# Designing a minibinder for the molybdopterin synthase sulfur carrier subunit

Our target is the molybdopterin synthase sulfur carrier subunit from green plants (Viridiplantae).

Target sequence: MESQGKENDNVVVDVLFFARAREIAGVSQMKLELRASSTTRDCVEELLSRFPGLEEIKGVLIVALNHEYVCEPSQLKHGDEVALIPPVSGG

Starting minibinder: SKEEKVKEYREKLREAAKDPSKRKEAEKVLEDFVKFLRETPFKSLEENARAIAEILEEVRLGGKEMFYFFASLLNQ

Predicted structure:
Amino acid sequence: MESQGKENDNVVVDVLFFARAREIAGVSQMKLELRASSTTRDCVEELLSRFPGLEEIKGVLIVALNHEYVCEPSQLKHGDEVALIPPVSGG
Amino acid sequence: SKEEKVKEYREKLREAAKDPSKRKEAEKVLEDFVKFLRETPFKSLEENARAIAEILEEVRLGGKEMFYFFASLLNQ
């Protein structure tokens, strides 16, 4: 059985949405397929495309990769967990 | 000051988060931090995000269980 013409080097990551990000996305978790060379930055850009409301918090969104805060874009691997954590809002 | 309170929370976490016998102490510090930030947020969202990121650096010492505990507090 030969390739179906799809890219076979993609990775699937688990995206977790917390707080305001969860409210905006309407889900607490989803799987996201990205190219094998993708970083956490690429992941966030794709999520902004799918959930434009995230633009509201884009500049203050905290990204954690496998339970660790990421300051710089980090390369993703299949099965990685990416958490989107916005700051708390007043009240 | 709010910055000094965050430093105090970080110091408490640095000691407690890496010691499993102090898990309840670390969880209490995280609960207090989130309550503090909700009741007296910084002037800008950027400052609030920075404070959370600083706390997350100490939460890392407690592993994924402490990360999920902290994240669950943020969801409240």

Every structure and binding outcome here is a computer prediction, and none has been measured.

Design 1. We begin with N75F, in the binder's fourth helix, and the predicted effect is negative. The original asparagine rests against target F18 and hydrogen-bonds to the backbone of target A19. A phenylalanine side chain cannot make that bond, which may be a cost in this setting, but the new complex is too uncertain to show what the ring does instead. The starting sequence remains our template, meaning the best design so far, on which the next swaps are made.

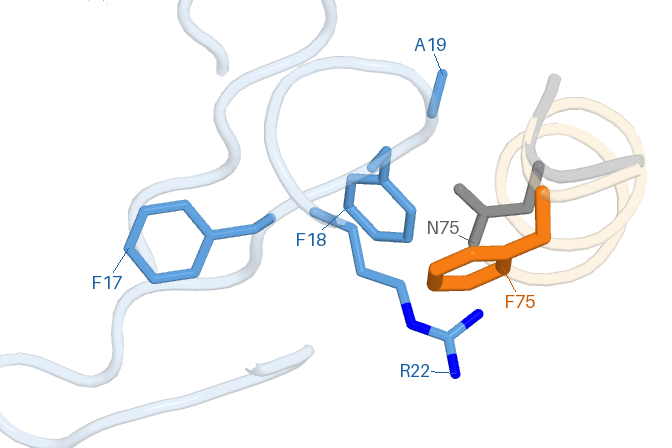
Binder swap N75F, with the old side chain in gray, the new one in orange, and target F17, F18, A19 and R22 in blue. The close-ups each come from a single predicted structure, whose polar contacts are dashed; only those that persist from model to model count as bonds in the text.

Design 2. Next we pair L56V in helix 3 with L74E in helix 4. The predicted effect is strongly negative. In the template, binder L56 leans on target Y69, while binder L74 just grazes target A19, I85 and V88. Valine has a shorter reach, and glutamate brings a charge near nonpolar side chains. Either could hurt, but with no reliable placement of the binder, both explanations remain guesses.

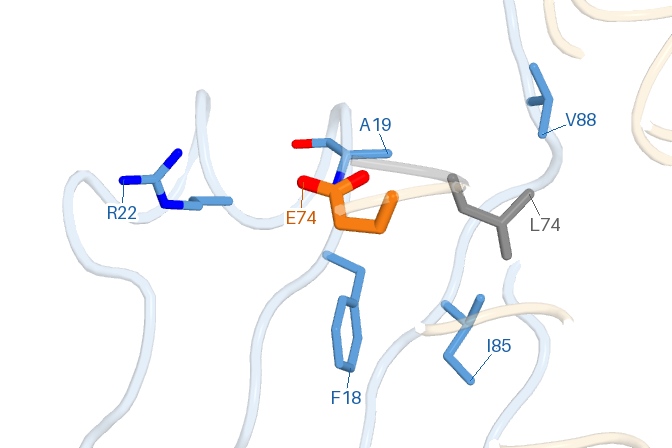
Binder swap L74E, with target F18, A19, R22, I85 and V88.

Design 3. Now take R38A in helix 2 and L56F in helix 3, whose joint predicted effect is negative. Binder R38 originally lies against target V88, and alanine removes most of that side chain. Phenylalanine keeps position 56 hydrophobic, but its rigid ring may fit less easily beside target Y69. The new contacts are uncertain, and we cannot separate the two swaps.

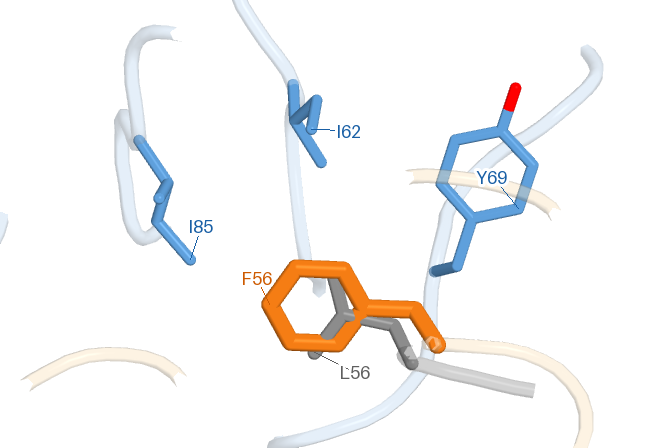
Binder swap L56F, with target I62, Y69 and I85.

Design 4. Here both swaps, K64R and F67I, are in helix 4, and the predicted effect is negative by a wide margin. Binder K64 normally meets target H67, and binder F67 spreads over target A64, H67, A83 and I85. Arginine preserves the charge, whereas isoleucine replaces a broad ring with a smaller, branched shape. Poorer coverage of that patch is plausible, though we have neither a dependable structure nor a single swap to confirm it.

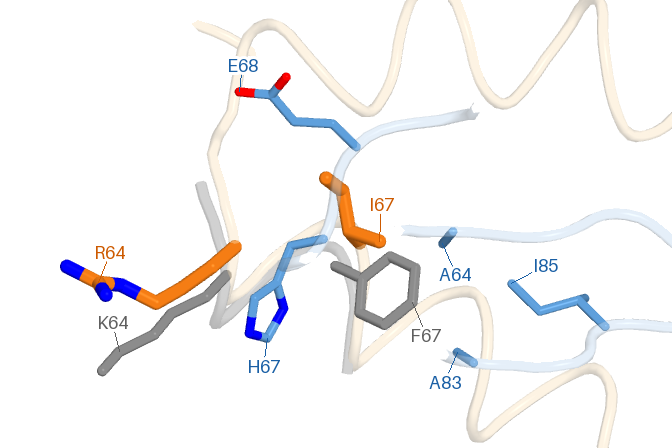
Binder swaps F67I and K64R, with target A64, H67, E68, A83 and I85.

Design 5. We move to helix 3 for N48Q and A53V. The predicted effect is positive. Binder N48 only brushes target P87 and V88, but glutamine, one methylene longer, settles against both and hydrogen-bonds to the V88 backbone. At binder position 53, valine keeps alanine's contact with target Y69 and adds target I62. Both modest enlargements appear to close gaps, and either or both may account for the gain. This design becomes the template.

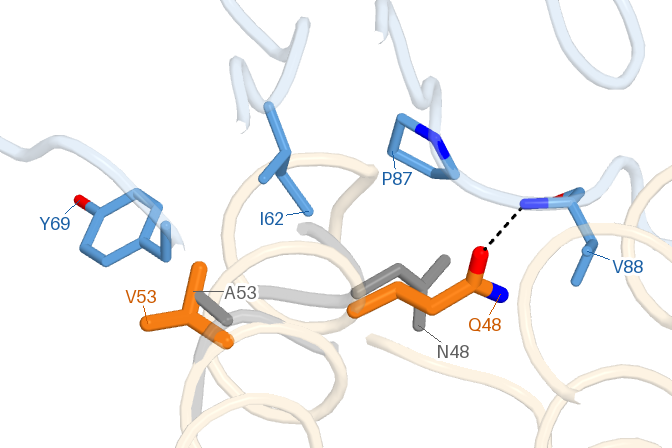
Binder swaps A53V and N48Q, with target I62, Y69, P87 and V88.

Design 6. In the same helix, I52W has a strongly negative predicted effect. Binder I52 sits against target I62, a pairing of two aliphatic side chains. Tryptophan is hydrophobic too, but far bulkier, and the binder can no longer be placed with confidence. The likely reading is that its double ring does not fit the space.

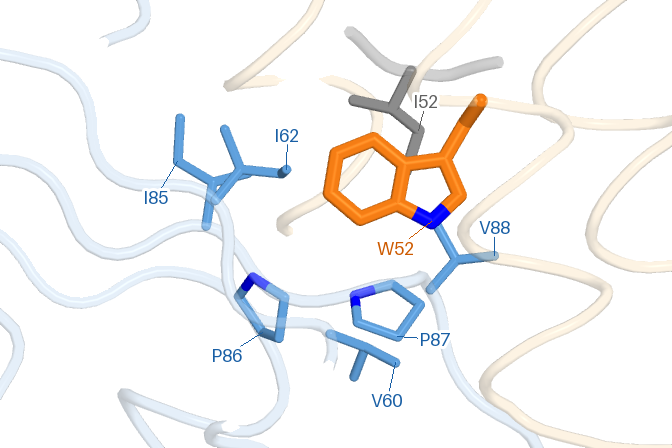
Binder swap I52W, with target V60, I62, I85, P86, P87 and V88.

Design 7. For L37Y, in helix 2, the predicted effect is negative. Binder L37 makes a nonpolar contact with target V88, and tyrosine trades this for a hydrogen bond to that residue's backbone. Meanwhile, binder Q48 loses its own bond to the same backbone. So the new bond seems merely to replace an existing one, at the price of the leucine's packing.

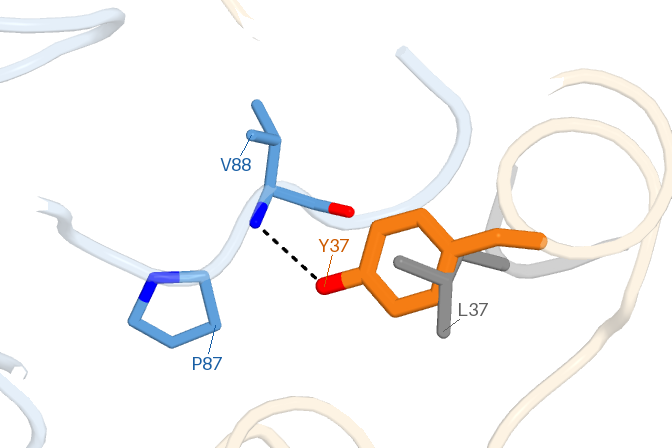
Binder swap L37Y, with target P87 and V88.

Design 8. Back in helix 4, we try A71L, and the predicted effect is positive. Binder A71 reaches only target F18, while leucine touches both F18 and I85, hydrophobic residues on the target's strands. Since this swap comes alone, we can credit it, and the probable reason is that more nonpolar surface is buried. We carry L71 forward with Q48 and V53.

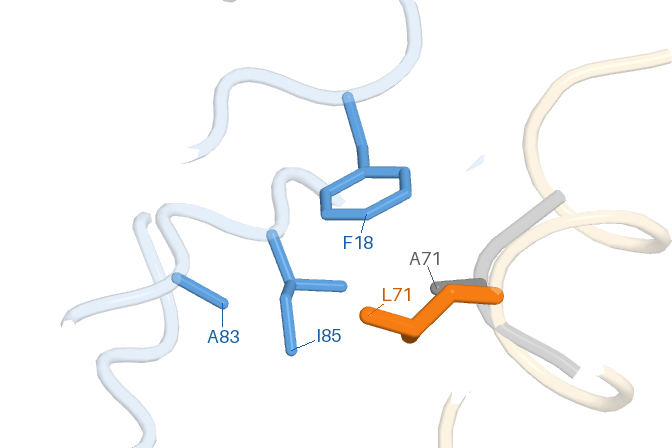
Binder swap A71L, with target F18, A83 and I85.

Design 9. Combining I52S in helix 3 with L71R in helix 4 gives a large negative predicted effect. In the current template, binder I52 touches target I62 and P87, but the small, polar serine holds no lasting contact. Arginine at 71 keeps target F18, gives up I85, and reaches target L16 and the backbone of S28, where it forms a hydrogen bond. Other contacts shift too: binder F67 and L74 gain target F18, while binder F67 leaves target A64 and I85, and binder E46 leaves target V60. The new contacts apparently cannot repay the lost hydrophobic fit.

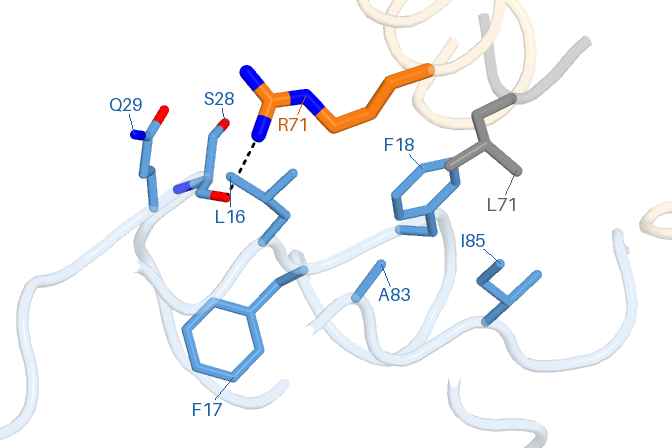
Binder swap L71R, with target residues including L16, F18, S28 and I85.

Design 10. This time we have L37F in helix 2 and F67M in helix 4. The predicted effect is strongly negative. A ring replaces the leucine beside target V88, and a flexible chain replaces the ring over target A64, H67, A83 and I85. No trustworthy arrangement emerges, so we cannot assign the loss. Both replacements are hydrophobic, however, which suggests that shape matters at one site or both.

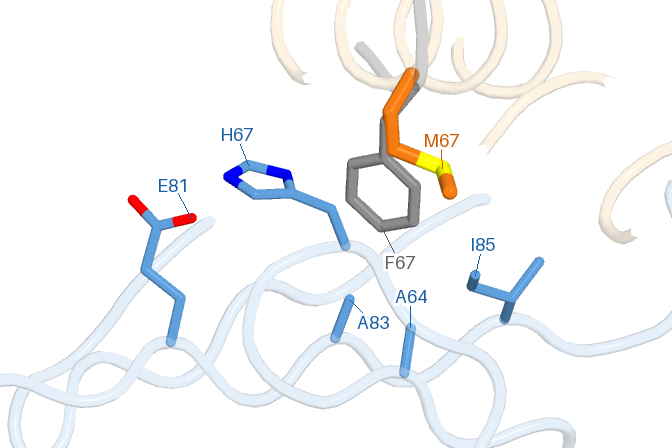
Binder swap F67M, with target A64, H67, E81, A83 and I85.

Design 11. With Y68T and N75Y, both in helix 4, the predicted effect comes out negative. Binder Y68 lies against target H67 and E81 and hydrogen-bonds to both, whereas threonine scarcely reaches H67. Tyrosine at 75 rests on target F18 in place of asparagine's bond to the A19 backbone. Elsewhere, binder A49 gains target V60, and binder L56 gains target I62 and Y69. The lost hydrogen bonds may outweigh this added packing, though neither swap is tested alone.

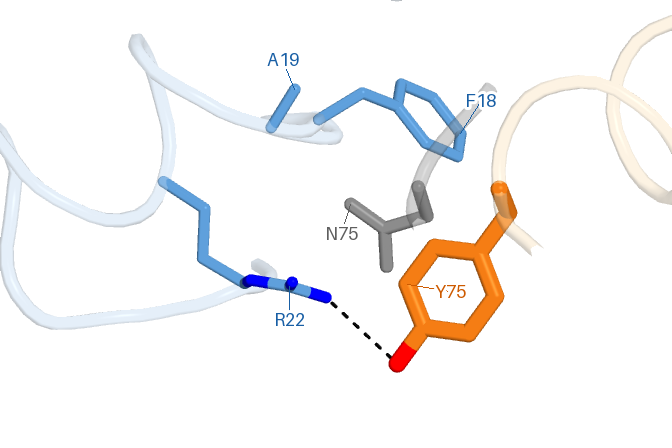
Binder swap N75Y, with target F18, A19 and R22.

Design 12. The swap E57R reverses a charge in helix 3, and the predicted effect is about neutral. Binder E57 has no persistent contact with the target, and arginine only skims target Y69. The position is probably too peripheral for its charge to matter much. We keep the template.

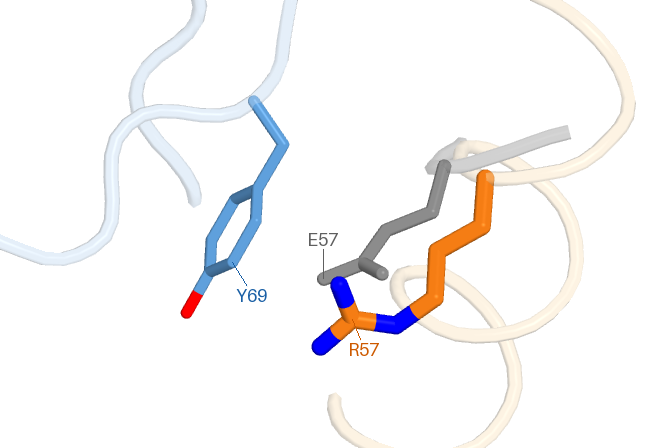
Binder swap E57R, with target Y69.

Design 13. Now consider F67N, alone in helix 4. Its predicted effect is strongly negative. A small polar amide replaces the ring that covers target A64, H67, A83 and I85. The resulting complex is too uncertain to read, but here the loss belongs to a single position. We can infer that this largely nonpolar patch favors a broad hydrophobic partner, which also fits the designs containing isoleucine and methionine there.

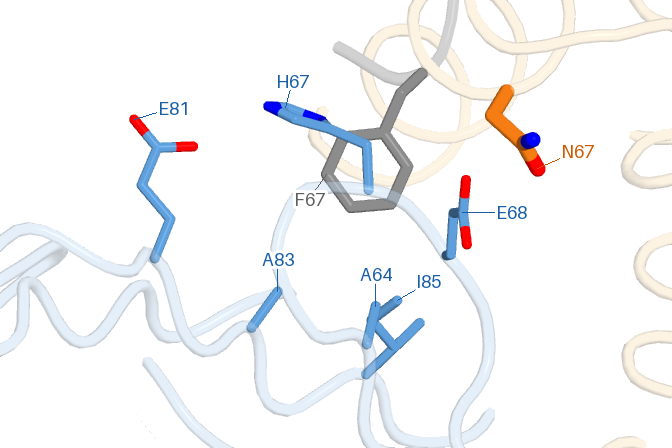
Binder swap F67N, with target A64, H67, E68, E81, A83 and I85.

Design 14. For V53K in helix 3 with L71I in helix 4, the predicted effect is large and negative. Lysine still meets target I62 and Y69, isoleucine still meets target F18 and I85, and binder L56 even gains target Y69. The contacts therefore do not explain the result. A partly buried charge or a beta-branched side chain in a helix could each carry a cost, but that is conjecture.

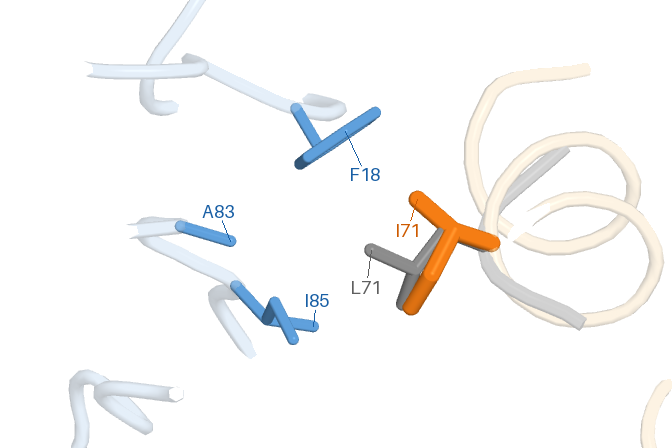
Binder swap L71I, with target F18, A83 and I85.

Design 15. We pair K24E in helix 2 with N75F in helix 4, and the predicted effect is strongly positive. Binder position 24 makes no stable target contact before or after. At 75, the bond to the backbone of target A19 gives way to a ring nestled against target F18, A19, I85 and P86. Binder L37 loses its packing with target V88, as does binder Y68 with target E81. The new hydrophobic cluster is an attractive explanation, but recall that N75F alone is unfavorable in design 1. Perhaps binder Q48, V53 and L71 now position the ring better, or the charge reversal at 24 helps indirectly. We cannot tell, and both swaps enter the template.

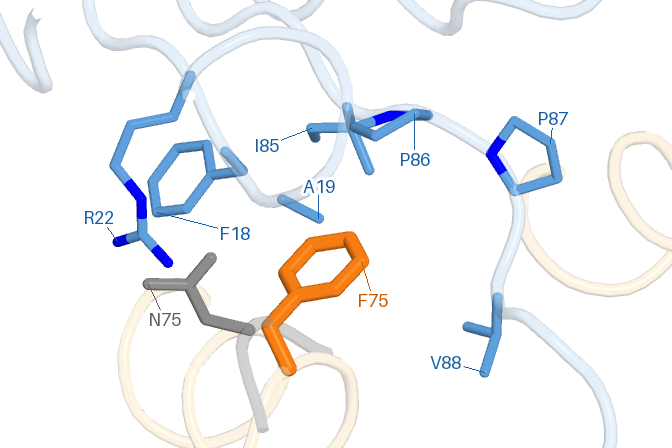
Binder swap N75F, with target residues including F18, A19, I85 and P86.

Design 16. We return to helix 3 with E57I, and the predicted effect is essentially neutral. In this template, binder E57 lightly touches target Y69, and isoleucine does no more. As with arginine, the side chain seems too far out at the edge to contribute. The template stays as it is.

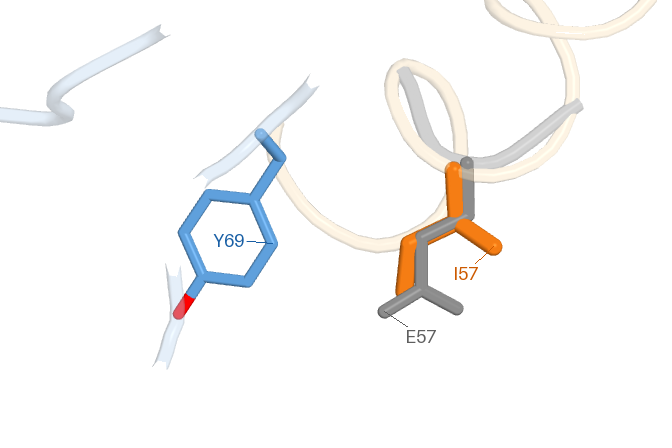
Binder swap E57I, with target Y69.

The best overall is design 15, carrying K24E, N48Q, A53V, A71L and N75F. Its predicted binding is far better than the starting binder's, and its interface is modelled with confidence.

Final sequence: SKEEKVKEYREKLREAAKDPSKREEAEKVLEDFVKFLRETPFKSLEEQARAIVEILEEVRLGGKEMFYFFLSLLFQ

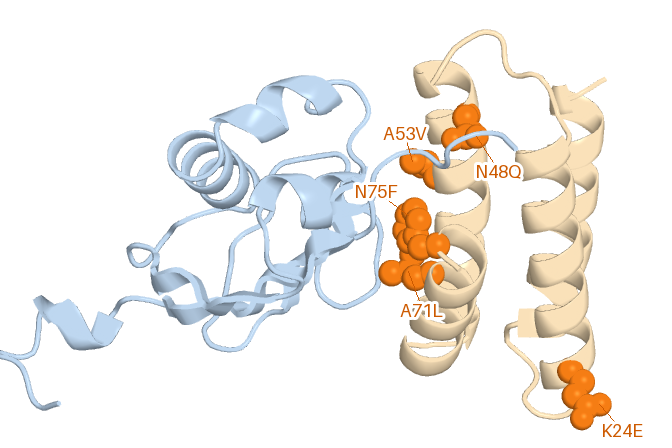
The whole final complex, with the target in pale blue, the binder in pale orange, and side chains that differ from the start as orange spheres.

So what does this target want? The predictions favor a mostly hydrophobic face built from binder helices 3 and 4. On helix 3, they favor compact nonpolar side chains: binder A49, I52 and V53 gather around target I62, with V53 also reaching target Y69. Binder L45 and E46 meet target V60, and a glutamine at 48 is long enough to hydrogen-bond to the backbone of target V88. Binder R60, never varied, forms a salt bridge with target E68.

On helix 4, they favor phenylalanine at 67 over target A64, H67 and I85, and leucine at 71 across target F18 and I85. Tyrosine at 68 supplies hydrogen bonds to target H67 and E81, while binder K64 and L74 rest on target H67 and V88, respectively. Phenylalanine at 75 extends the nonpolar face to target A19 and P86, but is favored only in the company of the other retained swaps.

The predictions argue against tryptophan at binder position 52, tyrosine at 37, and losing the ring at 67. More tentatively, because the swaps come in pairs, they discourage charges at 53, 71 and 74 and small polar residues at 52 and 68. Position 57 makes little difference with either replacement. Overall, they favor filling nearby gaps with well-fitting side chains, and do not reward a new hydrogen bond that comes at the expense of existing hydrophobic packing.